# Reading a nanobody interface on a COA6 homolog

An exposed phenylalanine, one helical turn from a tyrosine, marks the binding site on our target, the cytochrome c oxidase assembly factor 6 (COA6) homolog from Bdelloidea. Every structure and binding effect here is computed rather than measured.

Target: MSVIDKNYREKCWLARDDYWKCLDMNKEEKEQCLKFRQLFESSCPATWVTHFDQKREYDIFKRQLALGQVETDKLKSIKQQPTP

Starting nanobody: QVQLQESGGGLVQAGGSLRLSCAASGSIDSSTPLGWYRQAPGKQRELVAVITPFGPLYADSVKGRFTISRDNAKNTVYLQMDSLRPEDTAVYYCNARIVGYITIDYWGQGTQVTVSS

The predicted pose of the binder on its target:
């Protein structure tokens, strides 16, 4: 990935933060935040979008573990041989 | 698509050790979070450990006794389980989490770990 100048980096971070704020306000309901998602994806390199998505997931997981609350029911799951 | 194959489960006495392995194949890379969950009879599946680009996370019940590690060359995640207790008895599931706008979890078949007193 090319070196990113300061102005491009700051625009990407602002779009990320706006998207994350929307998710916070809407309890992670992504459909409510589609406009912000589109801006985030268009403002940042694709590899950074992946990195920030993983960072948000990690931070949520860490918070849930500290509270003893880990939820898996909001995600599509594909099981090779699930337990009954 | 992701396929996961667990191995290393079995019967062990309390205080003993086991090492679980999970070979992952398909559309994953070194940044894909891999982890272990477990489910005891009559209980909900719970997170045991996950390894992410930002480091490992452990459930409090296994912290200090279990260690998750990853061999990126083999696309394999390991769970070293030391100081095993009867309460660790469960089916252990390997998980791969493909994170993006839509997050998708892939699960293995499970491997039984039984800890006798």
């Amino acid at each position: 990935m090319s070196v990113i100048d300061k102005n491009y980096r700051e625009k990407c971070w602002l779009a990320r933060d706006d998207y994350w704020k929307c998710l916070d306000m809407n309890k992670e309901e992504k459909e409510q935040c589609l406009k912000f998602r589109q801006l985030f994806e268009s403002s940042c390199p694709a590899t950074w979008v992946t990195h920030f998505d993983q960072k948000r997931e990690y931070d949520i997981f860490k918070r849930q573990l500290a509270l003893g609350q880990v939820e898996t029911d909001k995600l599509k799951s594909i099981k090779q041989q699930p337990t009954p | 698509q992701v396929q996961l194959q667990e191995s290393g489960g079995g019967l062990v006495q309390a205080g003993g050790s086991l090492r679980l392995s999970c070979a992952a194949s398909g559309s994953i890379d070194s940044s894909t979070p891999l982890g272990w969950y477990r489910q005891a009879p009559g209980k909900q599946r719970e997170l045991v450990a996950v390894i992410t680009p930002f480091g490992p996370l452990y459930a409090d019940s296994v912290k200090g006794r279990f260690t998750i590690s990853r061999d990126n060359a083999k696309n394999t995640v390991y769970l070293q389980m030391d100081s095993l207790r009867p309460e660790d008895t469960a089916v252990y599931y390997c998980n791969a989490r493909i994170v993006g706008y839509i997050t998708i979890d892939y699960w293995g078949q499970g491997t039984q770990v039984t800890v006798s007193s």

Numbering is sequential along each chain, with no antibody scheme. Each design alters the current lead, the best binder so far.

## CDR3 and its CDR2 neighbours

In the binder's CDR3, Y101 rests against target K30 and R37, with a backbone hydrogen bond to K30, while I102 grazes K30. Which way does binding move with Y101F+I102Q?

Upward, by prediction, and this design becomes the current lead. The pose shifts: F101 keeps those contacts and adds target L34, Q102 hydrogen-bonds to target E31, and binder G100 and T103 to K30. Either the nonpolar contact or the polar bonds could be responsible.

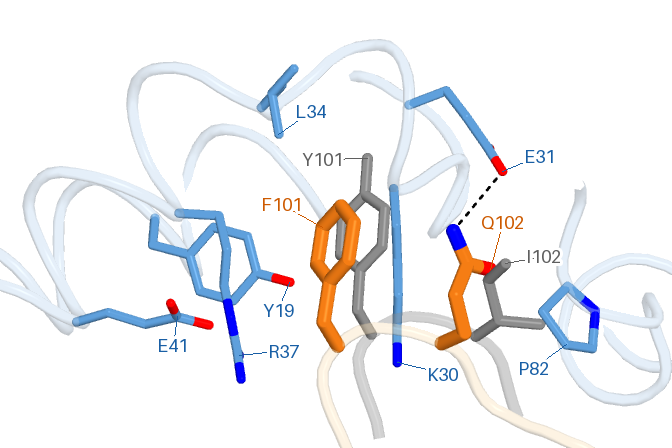
Y101F+I102Q, with old side chains gray, new ones orange, and target residues including K30, E31, L34 and R37 blue. The close-ups each come from a single predicted structure, whose polar contacts are dashed; some don't hold up in repeat predictions, and the text doesn't count them.

Binder R97 forms a salt bridge with target E57 and lies against F61, while T103 bonds to target K30. Does R97A+T103A improve, impair or maintain binding?

It likely impairs it severely. No reliable pose emerges, plausibly because alanine supplies neither polar interaction.

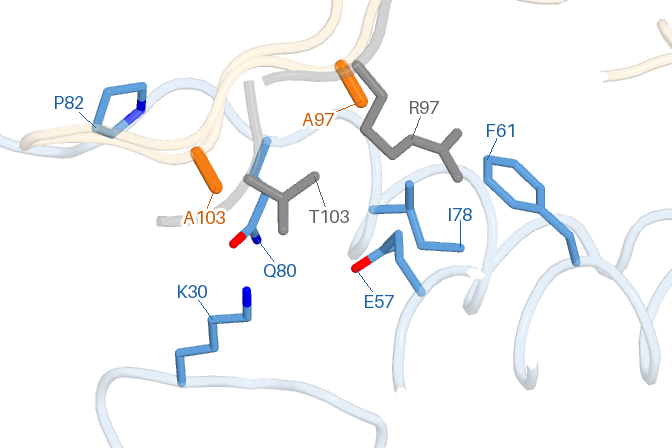
R97A+T103A near target K30, E57 and F61.

In CDR2, L57 touches target Y58, F61, K62 and L65; in CDR3, F101 meets target K30, L34 and R37. Should we expect improvement from L57F+F101N?

No, expect a steep decline, with no convincing pose. A ring may crowd the helix, or asparagine may cover too little surface.

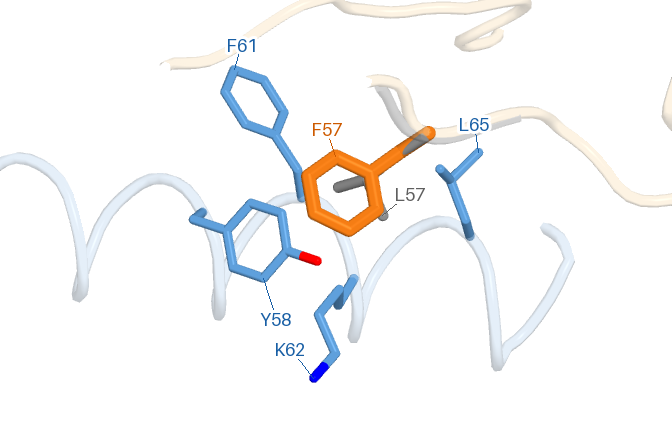
L57F beside target Y58, F61, K62 and L65.

CDR2's F54 nestles among target H51, Q54, K55 and Y58, and CDR3's D105 skims target I78 and K79. Is F54Q+D105V helpful, harmful or neutral?

Harmful, the prediction says. V105 contacts I78 and forms a backbone hydrogen bond with K79, but the glutamine retains only Y58, and binder S31 and V99 lose target Q54. Losing the ring probably outweighs the gains.

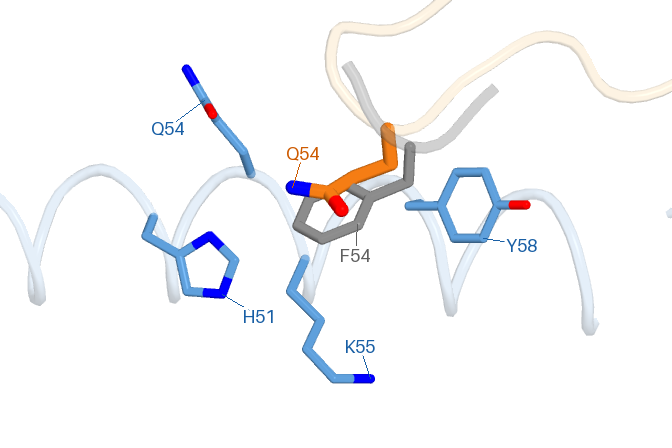
F54Q among target H51, Q54, K55 and Y58.

Return to binder T103, hydrogen-bonded to target K30. In which direction does T103I take binding?

Predicted binding rises, so the current lead now also carries T103I. Isoleucine settles against target E57, while binder R97 loses its packing there but keeps the salt bridge. The bonds from binder positions 100 and 103 to K30 disappear, suggesting that nonpolar contact along the glutamate's side chain is worth more.

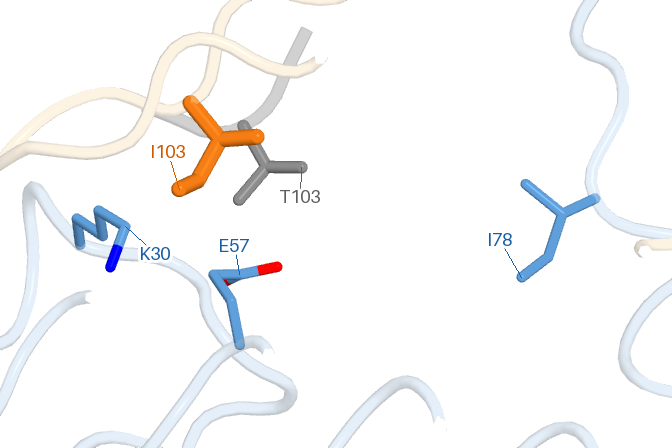
T103I with target K30, E57 and I78.

Binder F101 still covers target K30, L34 and R37. Would F101Q strengthen, weaken or preserve binding?

It likely weakens it. In a shifted pose, glutamine only brushes target K30 and E31, and binder S31 and V99 lose contacts around target Q54. The ring seems to steady the wider interface.

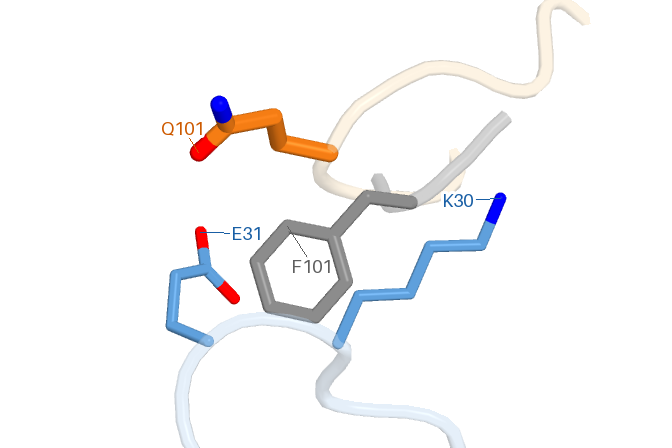
F101Q near target K30 and E31.

## CDR2 along the target helix

Binder G55 makes only glancing contact with target Y58. Would G55H give us a better binder?

No, a decline is expected. Histidine contacts target L14 and D17 and hydrogen-bonds to D18, but in a different pose. The original arrangement may need glycine's small size or flexibility.

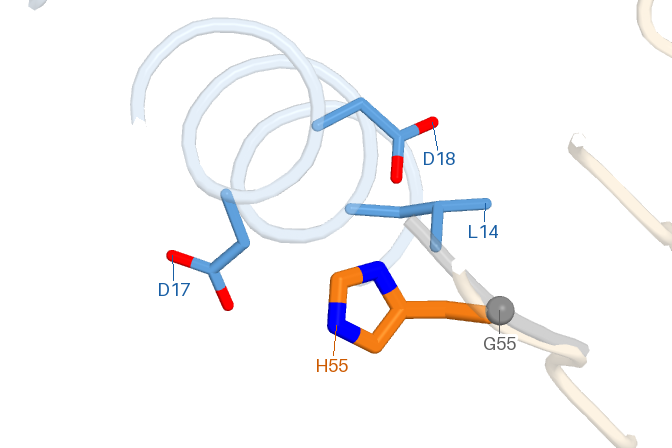
G55H with target L14, D17 and D18.

Binder F54 and L57 both touch target Y58, together spanning the helix from H51 to K62. How would you rate F54L+L57E?

It hurts predicted binding badly. The nanobody docks differently, with leucine on target D59, I60 and R63, and glutamate on R63 and L67. Removing a ring and adding charge probably spoils the fit to the aromatic patch.

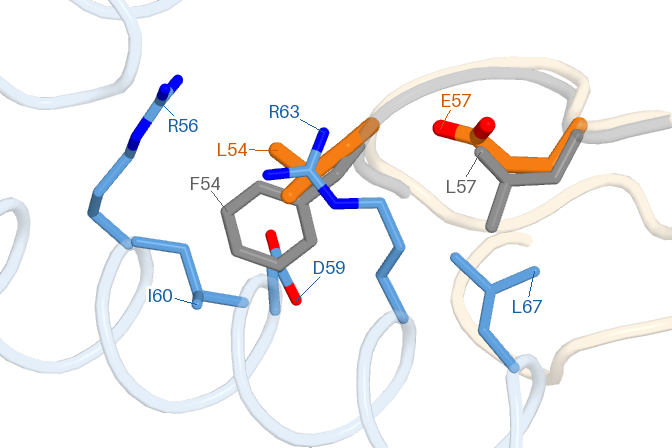
F54L+L57E with target D59, I60, R63 and L67.

Binder V50 touches target F61, and F54 lies between target H51 and Y58. Where does V50L+F54E send binding?

Sharply downward in the prediction, leaving no dependable pose. Burying glutamate in the ring's place is probably costly, and leucine may crowd F61.

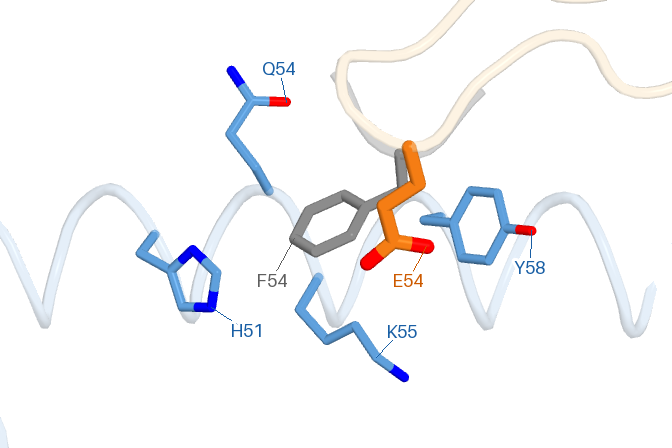
F54E among target H51, Q54, K55 and Y58.

## The aromatic patch and its borders

CDR3's V99 sits against target D53, Q54 and E57. Does V99Y improve binding, impair it or leave it alone?

It likely impairs it greatly, and the binder cannot be placed with confidence. Space that suits valine may be too tight for tyrosine.

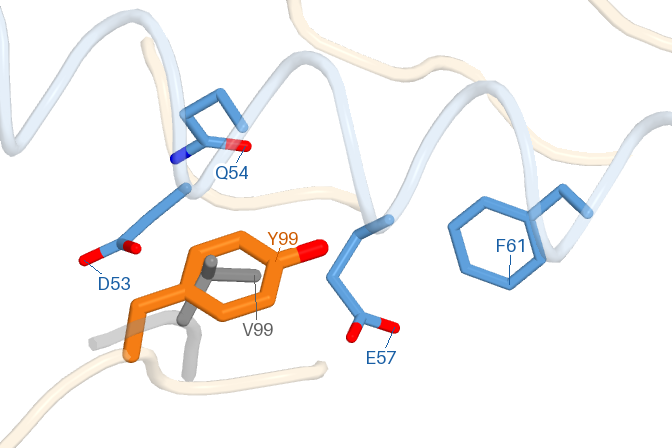
V99Y beside target D53, Q54, E57 and F61.

CDR1's P33 leans on target F61, while binder F54 covers target H51, Q54, K55 and Y58. Should P33G+F54Q improve matters?

No, expect a large loss. The pose changes, with glutamine on target F36 and glycine making no lasting contact. Beyond the missing ring, removing proline may loosen CDR1.

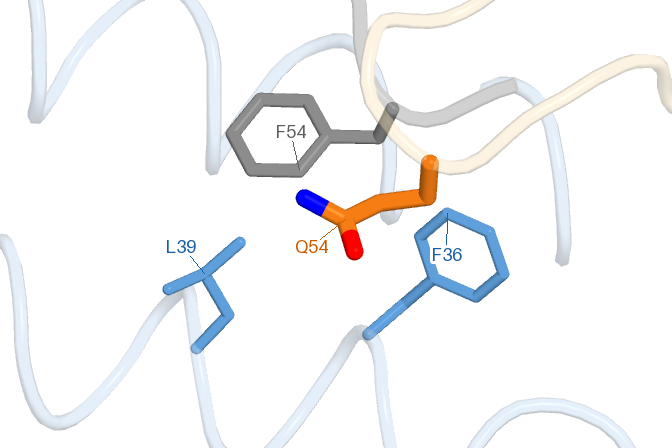
F54Q near target F36 and L39.

Binder L57 contacts target Y58, F61 and K62, and nearby A59 scarcely reaches target L65. Does L57E+A59T help, hurt or do neither?

It is predicted to hurt greatly, and no trustworthy pose results. Charge beside two aromatic rings is a plausible cause, though threonine may contribute.

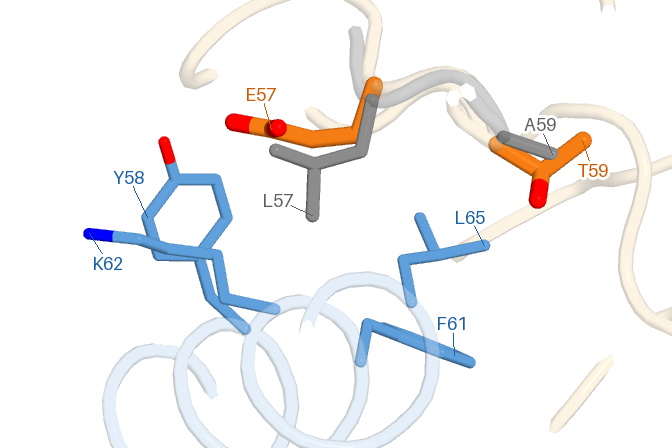
L57E+A59T beside target Y58, F61, K62 and L65.

Consider binder F101 again, on target K30, L34 and R37. Which way does binding go with F101Y?

Neither way appreciably, as computed, so the current lead keeps F101. Tyrosine preserves the backbone bond and the K30 and R37 contacts, but not L34. Either ring apparently serves, hinting that I102Q mattered more in the first design, though it is never tested alone.

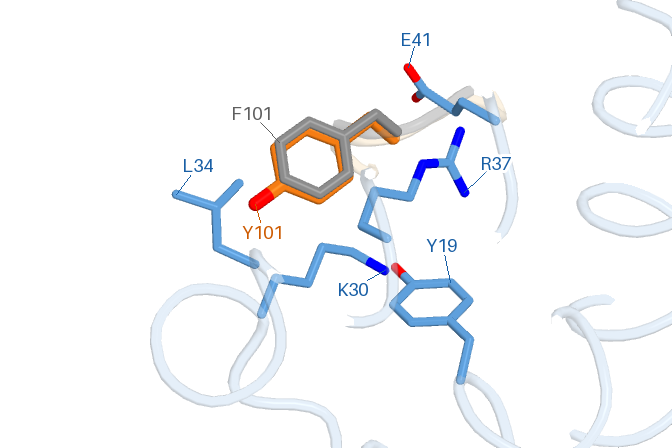
F101Y with target Y19, K30, L34, R37 and E41.

Binder P33 and V50 both press on target F61. Is binding stronger, weaker or unchanged with P33T+V50K?

Likely far weaker, with no credible pose. Both substitutions bring polarity to a ring that probably prefers hydrocarbon neighbours.

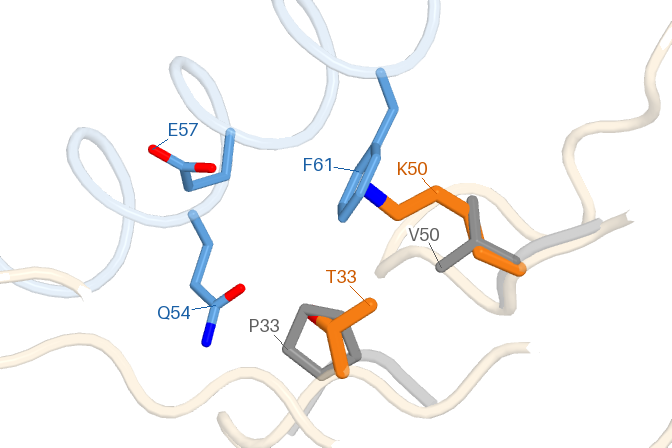
P33T+V50K near target Q54, E57 and F61.

Binder L57 and R97 also flank target F61, the arginine pairing with target E57. Can we expect a gain from L57D+R97K?

No, expect a heavy drop, and the pose is uncertain. Aspartate puts charge on a nonpolar contact, while lysine, though still positive, may lack arginine's reach and flat face.

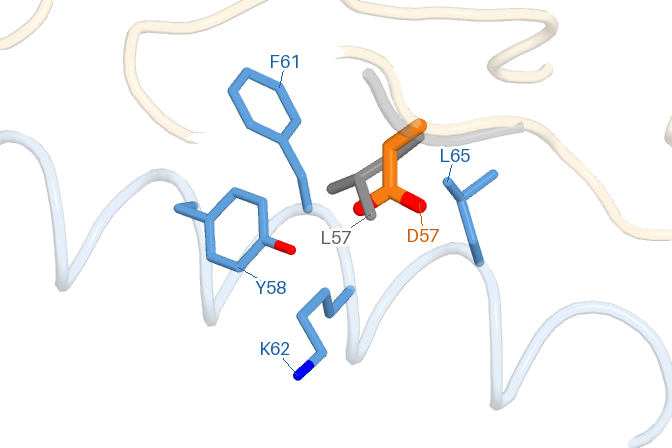
L57D beside target Y58, F61, K62 and L65.

## Around target Q54 and Y58

CDR2's T52 touches target Y58 and F61, and binder V99 meets target D53, Q54 and E57. What is your verdict on T52V+V99T?

It hurts modelled binding severely, yielding no reliable pose. Both substitutions nearly preserve shape, and the contacts do not explain so large a loss.

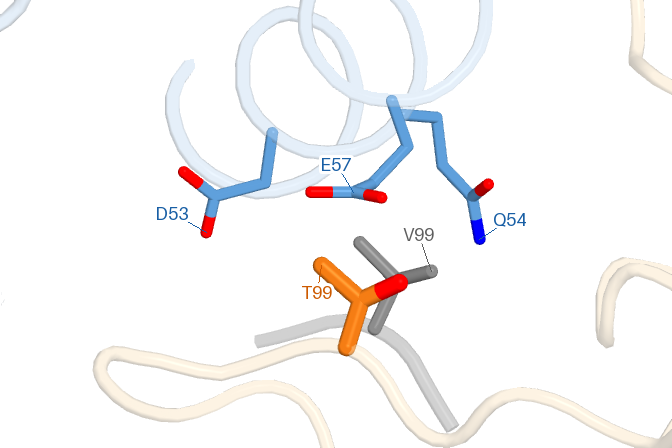
V99T against target D53, Q54 and E57.

Binder F54 fits among target H51, Q54, K55 and Y58. Does F54W move binding up, down or nowhere?

Far down, by prediction, with no well-defined pose. Being aromatic is apparently insufficient here, and tryptophan is probably too bulky.

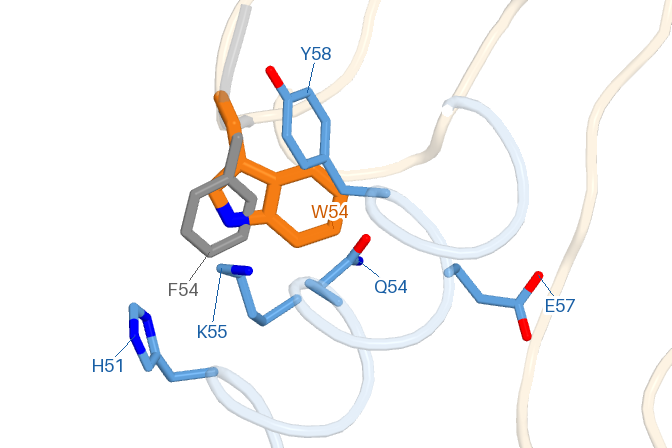
F54W among target H51, Q54, K55 and Y58.

Take that same binder F54 together with G55, which grazes target Y58. Will F54L+G55D improve, impair or maintain binding?

It likely impairs it drastically, and no convincing placement appears. Leucine lacks the flat ring, and aspartate may strain the turn.

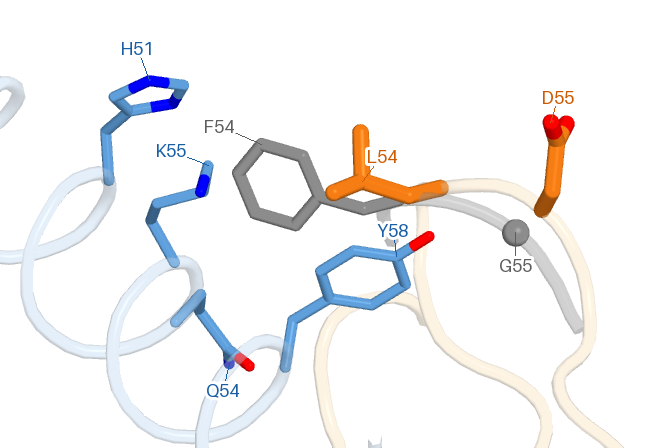
F54L+G55D near target H51, Q54, K55 and Y58.

## The whole interface

The best design carries Y101F+I102Q+T103I. It is predicted to bind far better than the start, with moderate confidence in its interface.

Final nanobody: QVQLQESGGGLVQAGGSLRLSCAASGSIDSSTPLGWYRQAPGKQRELVAVITPFGPLYADSVKGRFTISRDNAKNTVYLQMDSLRPEDTAVYYCNARIVGFQIIDYWGQGTQVTVSS

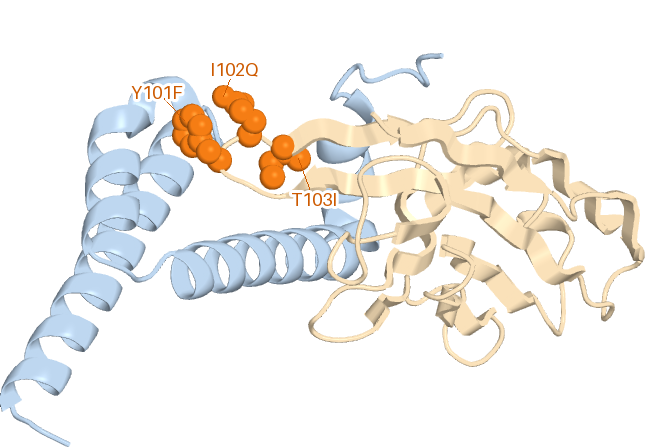
The final complex, with the target pale blue, the binder pale orange and the substituted side chains as orange spheres.

So what does this target want? Around its Y58 and F61, the predictions favor a snug, uncharged surface made of binder P33, V50, T52 and L57, with phenylalanine at 54 and glycine at 55. In CDR3, they favor arginine at 97 and isoleucine at 103 against target E57, compact valine at 99, phenylalanine or tyrosine at 101, and probably glutamine at 102. The evidence for binder positions 33, 50, 52, 57, 97 and 102 comes only from paired substitutions, so it is less certain.

The predictions argue against new charges on the aromatic patch, extra bulk at binder positions 54, 55 or 99, and trading the rings at 54 or 101 for smaller polar side chains.